Client: The surface this binder covers is a patch of loops, with some helix and strand, on an EVE domain-containing protein from Actinomycetota. The binder is a helical miniprotein of 67 residues.

Target sequence: MTRTWVLVASRDHARRGLAEGFVMANHGKRAPVARMSVGDRVLIYSPTTTYPKGEPLRAITFAGEVTGEGPEPSTVIEGGWRRAAALREVEPIPLAEVKDHLPTSRIRFGFFELPDDDAAAIWRLLPS

Starting binder: HPLTGEEMYDLWEGDPNIFALREALEAGDPEVSPEIRELYEEIEELFKTDPRAAFRVYKRIAELLTQ

Predicted complex (target, then binder):
Amino acid sequence: MTRTWVLVASRDHARRGLAEGFVMANHGKRAPVARMSVGDRVLIYSPTTTYPKGEPLRAITFAGEVTGEGPEPSTVIEGGWRRAAALREVEPIPLAEVKDHLPTSRIRFGFFELPDDDAAAIWRLLPS
Amino acid sequence: HPLTGEEMYDLWEGDPNIFALREALEAGDPEVSPEIRELYEEIEELFKTDPRAAFRVYKRIAELLTQ
């Protein structure tokens, strides 16, 4: 029943979500965050350290849980949407360490569900 | 104040989805659609001559990626 979502965001943008208690997908699109349910898990993959200008990072940088019942207006992007979530920052887990479980062909889409077995494998790498 | 061409380019180049698309194209990923590939091949030069048109192409690529 609990699903796991991968969201793509620069590390600095995801740090704002940690500080303010939210996640966003695809520059504030509503549909991705509307598909989430309370208790779903999230993993943030950061291609870069900062946006729009930064350095390559290519790592999982945050993990968390959806806490909000539905999409709400964003405080970051006018007309955008966010979902309340509790994030924690993790020591970056390089893509190379998770490539067998993270469908790299989907990263460019910015938002996707992980199959349960892949999610469990990656989750075991996270610190408690 | 309206975005400058340089600002539009920076937003395009640094977009995390575009960063990942660029890496997929460099790796020869066969799952990248021909439409996206064609748009991507044209946009870098288009930014040099018509940044506003390039920015519209960028928005089209982003829309195709998020369908």

What does that surface offer?

Consultant: The target presents positive charges at Lys29, Lys53, Arg58 and Arg108, rings at Pro47, Tyr51, Pro52 and Phe109, and polar groups at Asn26, His27 and Ser105. Structures and binding effects alike are computed by a model here, not measured.

Client: Each trial makes a replacement in the current lead, the best binder so far. Would the F19D variant outcompete the starting binder for the target?

Consultant: No, it is predicted to lose by a wide margin. Phe19, in the binder's second helix, rests against the target's Pro47, Thr48, Pro56 and Arg58. With aspartate there, the model cannot place the binder reliably. A short, charged side chain probably suits this largely nonpolar spot poorly, despite the nearby arginine.

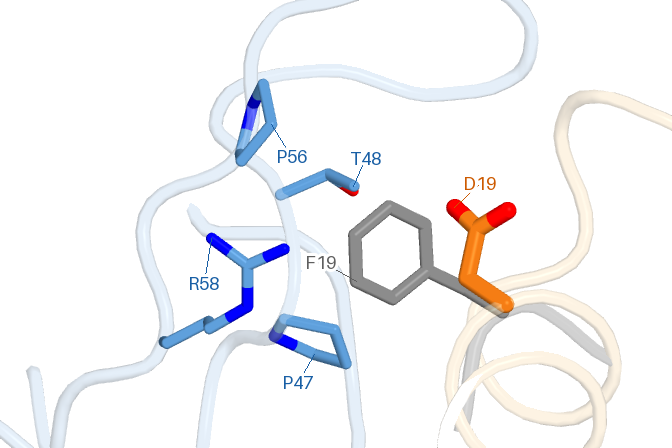
F19D is overlaid on the earlier pose, with the old side chain gray, the new one orange, and target residues Pro47, Thr48, Pro56 and Arg58 blue. Throughout, dashed lines are the polar contacts of just the one model drawn; the text follows the consensus of the predictions, so the two can differ.

Client: What happens to affinity when G14L is introduced into the binder?

Consultant: Predicted affinity falls sharply. Gly14, in the binder's first helix, just grazes the target's Tyr51 and Pro52, and the leucine variant has no dependable bound arrangement. Glycine's lack of a side chain may be what lets the helix approach that loop.

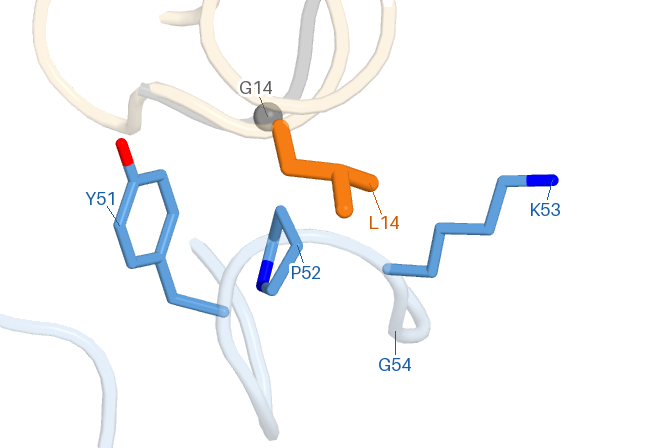
G14L is overlaid on the earlier pose beside target residues Tyr51, Pro52, Lys53 and Gly54.

Client: Evaluate the effect of I36E on affinity for the target.

Consultant: Computed affinity increases greatly, and this variant becomes the current lead. Ile36, in the binder's third helix, has no lasting contact with the target, whereas glutamate forms a salt bridge with the target's Arg108. That charge pairing is the likely reason. Elsewhere, binder Asp29 and Glu31 gain contacts with target Ser105, while binder Leu11, Asp15 and Pro16 give up some of theirs.

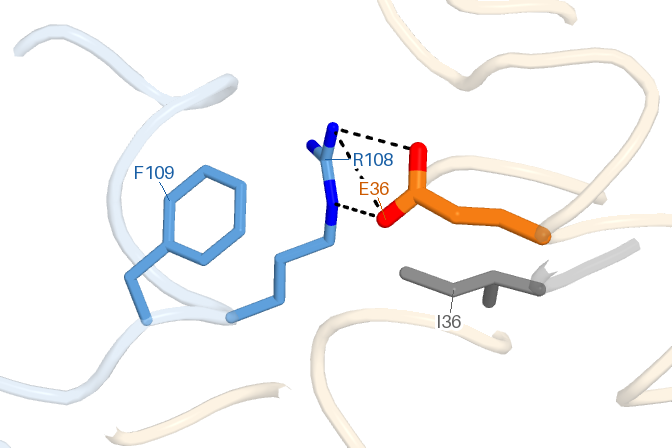
I36E is shown with target residues Arg108 and Phe109.

Client: Is E63D a neutral change as far as binding goes?

Consultant: Yes, it is predicted to be about neutral, so the current lead keeps Glu63. That residue, in the binder's fourth helix, only brushes the target's Lys29 in this lead. Aspartate makes a salt bridge with it, and binder Leu65 gains contact with target Phe109. Added contacts do not always bring a better prediction.

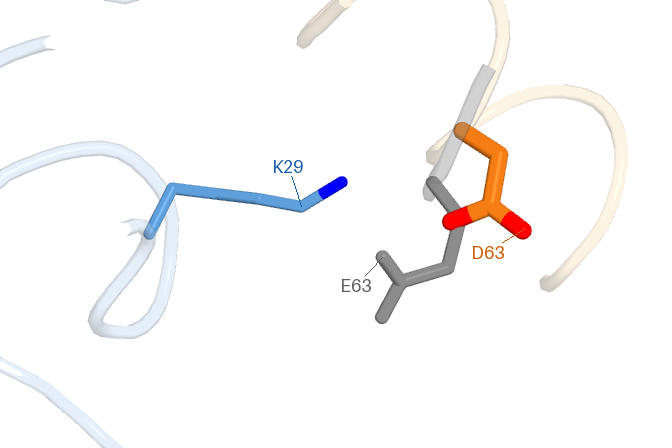
E63D is shown with target residue Lys29.

Client: Would L11P likely compromise the binder's hold on the target?

Consultant: Yes, the modelled hold suffers badly. Binder Leu11 lies against the target's Tyr51 and Pro52, and with proline no trustworthy placement emerges. Proline lacks the backbone hydrogen that helical bonding needs, so it may distort the first helix as well as remove leucine's packing.

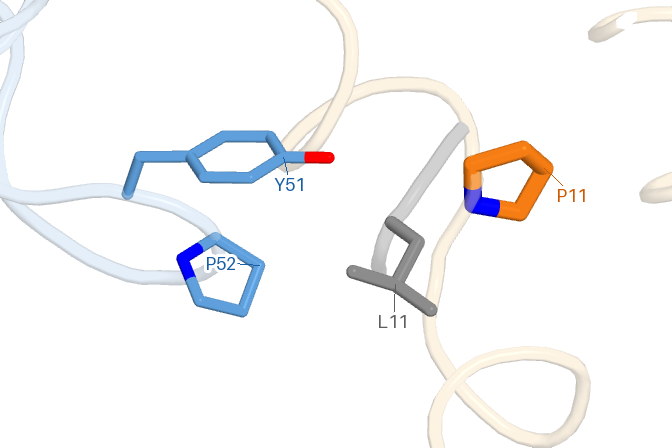
L11P is overlaid on the earlier pose beside target residues Tyr51 and Pro52.

Client: Assess whether the F19I variant is likely to gain or lose affinity.

Consultant: It is expected to gain, and Ile19 joins Glu36 in the current lead. Phenylalanine touches the target's Pro47, Thr48 and Pro56, while isoleucine keeps only Pro47. However, binder Asp10, Pro16 and Leu65 now settle against target Pro52, Pro47 and Arg108, respectively. A more compact nonpolar side chain may let the rest of the binder seat better.

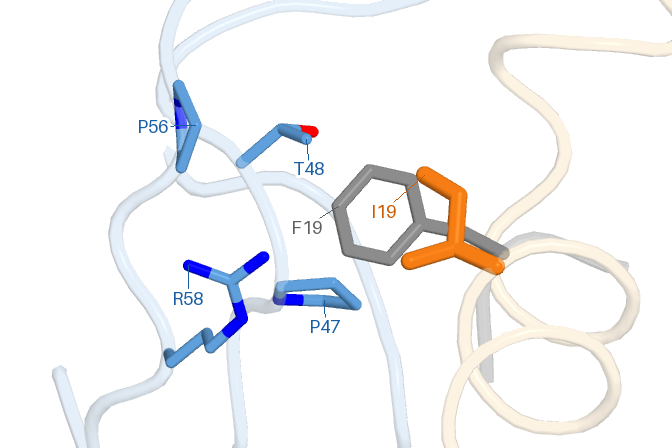
F19I is shown with target residues Pro47, Thr48, Pro56 and Arg58.

Client: Would the G14V variant outcompete the current lead?

Consultant: No, it is predicted to lose heavily. Binder Gly14 skims the target's Tyr51 and Pro52, and valine, like leucine, leaves the complex without a credible arrangement. Even this smaller branched side chain seems to need more room than there is.

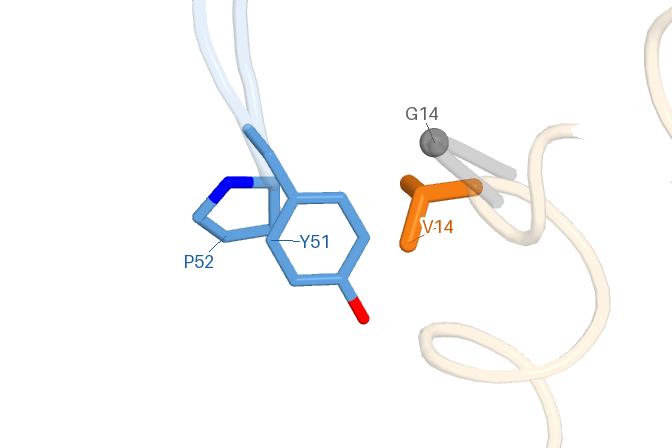
G14V is shown with target residues Tyr51 and Pro52.

Client: What happens to affinity when L65G is introduced?

Consultant: Modelled affinity falls steeply. Leu65, in the binder's fourth helix, nestles against the target's Arg108 and Phe109, while glycine manages only a faint touch on target Lys29. Among other shifts, binder Asn17 loses its hydrogen bond to the backbone of target Arg108. Lost nonpolar packing is the probable cost, and glycine may also loosen the helix.

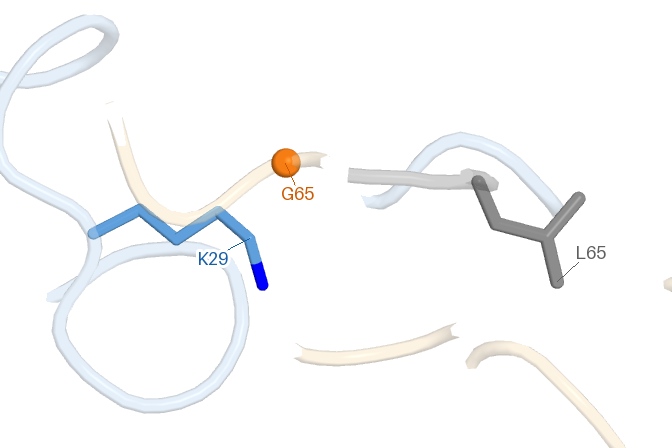
L65G is shown near target residue Lys29, with the old binder overlaid on the new pose.

Client: Evaluate the effect of I19M on affinity.

Consultant: Predicted affinity decreases greatly. Methionine keeps isoleucine's contact with target Pro47 and adds Thr48, while binder Asp10 leaves target Pro52 and gains a salt bridge to Lys53. These contacts do not explain so large a drop. Since isoleucine also outranks phenylalanine and aspartate, the position appears to prefer a compact, branched, nonpolar shape.

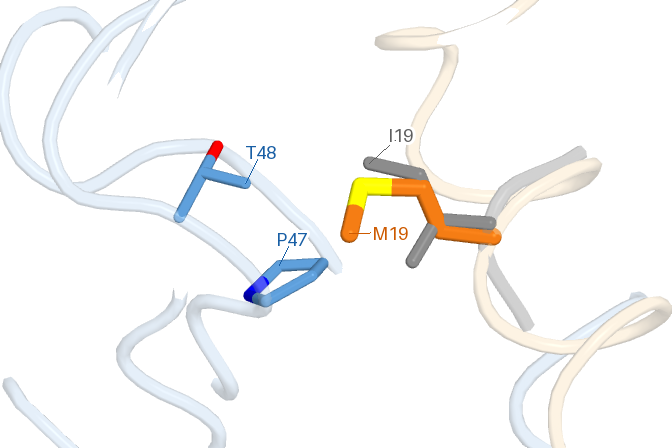
I19M is shown with target residues Pro47 and Thr48.

Client: Is T66N neutral for binding?

Consultant: No, it is predicted to be detrimental. Thr66, near the end of the binder's fourth helix, leans on the target's Asn26. Asparagine does too, and also reaches target Lys29, so the contacts leave the loss unexplained.

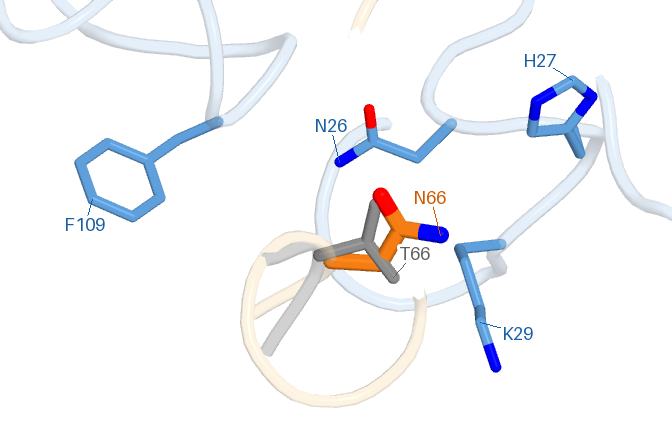
T66N is shown with target residues Asn26, His27, Lys29 and Phe109.

Client: Would D10E likely compromise the hold on the target?

Consultant: Yes, a weaker hold is expected. Binder Asp10 sits against the target's Pro52 and Lys53. Glutamate makes a salt bridge with that lysine but lets go of the proline, and the hydrogen bond to target Ser105 passes from binder Asp29 to Glu31. The shorter acid may simply fit this loop better.

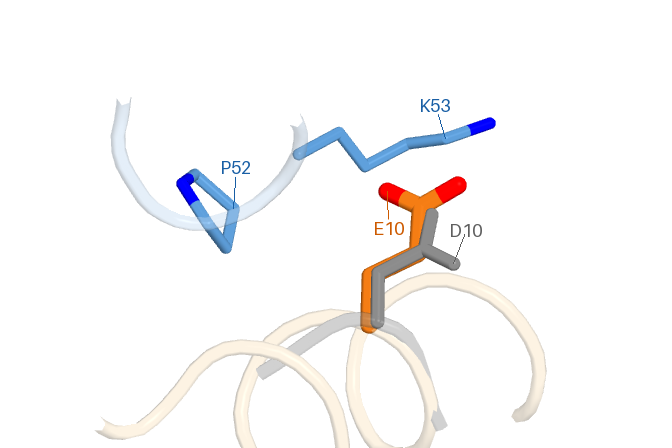
D10E is shown with target residues Pro52 and Lys53.

Client: Assess whether T66M is likely to gain or lose affinity.

Consultant: It is predicted to lose affinity. Methionine retains threonine's contact with target Asn26 and adds His27, but binder Asp10 parts from target Pro52, and binder Glu31 again replaces Asp29 at target Ser105. Together with the asparagine trial, this suggests that small, branched threonine fits better than side chains with more reach.

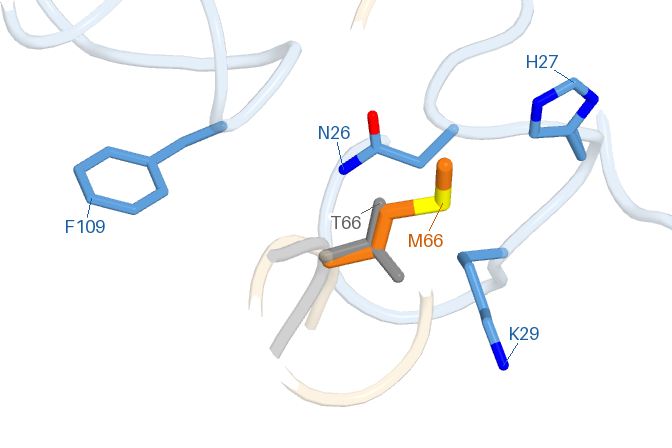
T66M is shown with target residues Asn26, His27, Lys29 and Phe109.

Client: Would the L21Y variant outcompete the current lead?

Consultant: No, the prediction puts it far behind. Leucine and tyrosine both meet the target's Arg108 from the binder's second helix. With tyrosine, though, binder Leu65 loses its contact with that arginine, among other rearrangements. The larger ring may crowd the binder side chains gathered there.

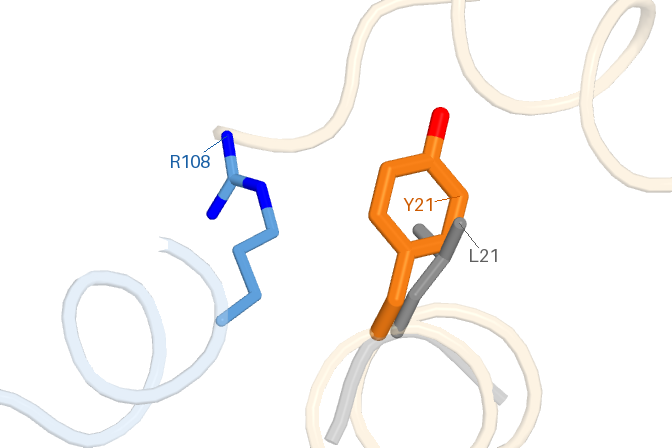
L21Y is shown with target residue Arg108.

Client: What happens to affinity with N17S in the binder?

Consultant: Computed affinity falls. Binder Asn17 lies against the target's Arg108 and hydrogen bonds to its backbone, and serine does the same. The contacts offer no explanation, although the shorter side chain might make that bond with poorer geometry.

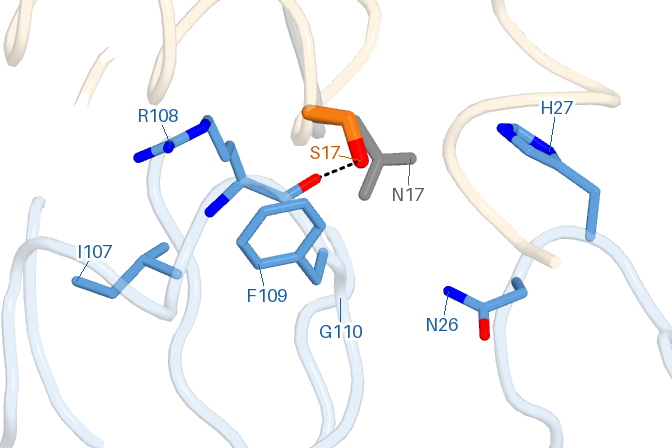
N17S is shown with target residues Asn26, His27, Ile107, Arg108, Phe109 and Gly110.

Client: Evaluate the effect of L65I on affinity.

Consultant: Modelled affinity decreases. Where binder Leu65 presses against the target's Arg108 and Phe109, isoleucine scarcely reaches the phenylalanine. It is similarly nonpolar but branches closer to the backbone. Along with the larger loss for glycine, that suggests leucine's shape and reach matter here.

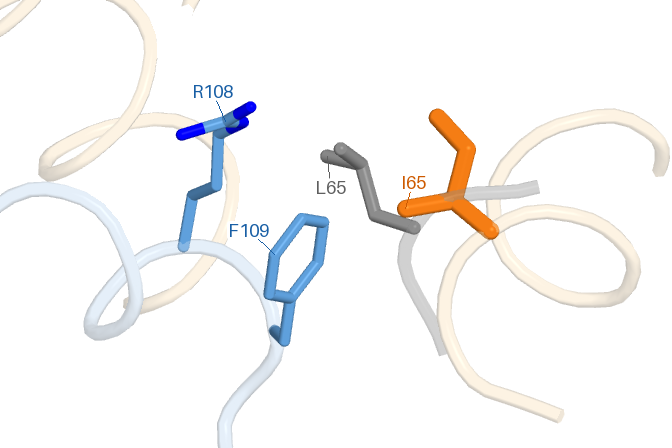
L65I is shown with target residues Arg108 and Phe109.

Client: Is A62I a neutral replacement as far as binding goes?

Consultant: No, it is predicted to be beneficial, and it is carried into the current lead. Ala62, in the binder's fourth helix, makes no persistent target contact, and isoleucine only grazes the target's His27. Elsewhere, binder Asn17 gains a hydrogen bond to that histidine, binder Leu11 regains a backbone hydrogen bond to target Tyr51, and binder Thr66 meets target Lys29. The binder gives up Asn17's packing against target Arg108 and Asp29's bond to target Ser105. The benefit may therefore be indirect, with the added bulk adjusting how the binder sits.

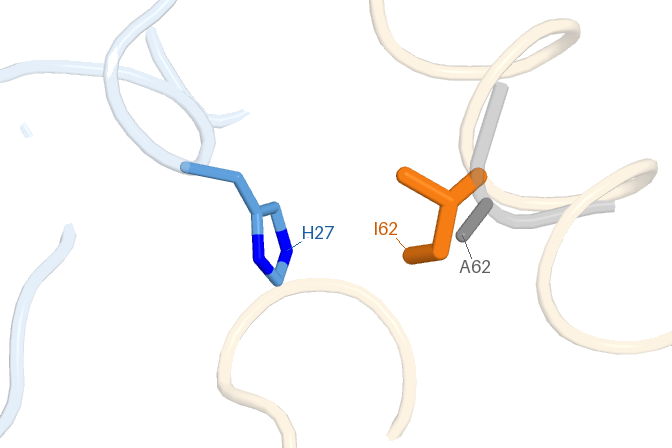
A62I is shown with target residue His27.

Client: Would E36Q likely compromise the binder's hold?

Consultant: Yes, the hold is expected to weaken. Binder Glu36 lies along the target's Arg108 and forms a salt bridge with it, whereas glutamine offers only a hydrogen bond. The two side chains are nearly the same size, which points to the negative charge as the useful feature.

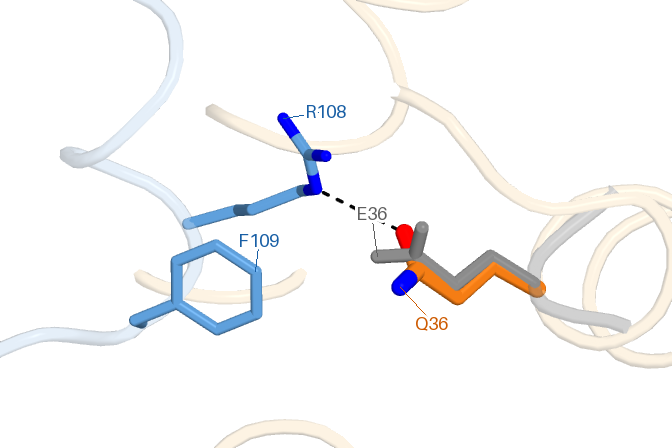
E36Q is shown with target residues Arg108 and Phe109.

Client: Which design ranks best overall?

Consultant: The binder carrying F19I+I36E+A62I. Its predicted binding is far better than that of the starting design, and its interface is modelled with confidence.

Final binder: HPLTGEEMYDLWEGDPNIIALREALEAGDPEVSPEERELYEEIEELFKTDPRAAFRVYKRIIELLTQ

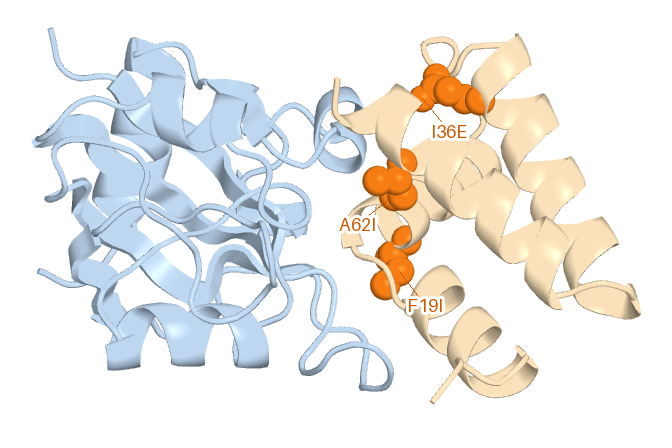
The whole final complex is shown with the target pale blue, the binder pale orange, and the side chains of F19I+I36E+A62I as orange spheres.

Client: So what does this target want from a binder?

Consultant: The predictions favor surrounding the target's Arg108. The binder does this with a negative charge at position 36, leucines at 21 and 65, the latter also covering target Phe109, and Asn17 bonding to the arginine's backbone and to target Asn26 and His27.

Along the target's loop from Tyr51 to Lys53, they favor the binder's short Asp10, nonpolar Leu11 and tiny Gly14. Compact, branched Ile19 suits target Pro47. Near target Asn26 and His27, isoleucine is preferred over alanine at binder position 62, and threonine does best of those tried at 66. Either acid serves at binder position 63, opposite target Lys29.

In the binder, the predictions argue most strongly against bulk at 14, proline at 11, aspartate or methionine at 19, tyrosine at 21 and glycine at 65. They also disfavor removing the charge at 36, and even close substitutes at 10, 17 and 65 carry a predicted cost.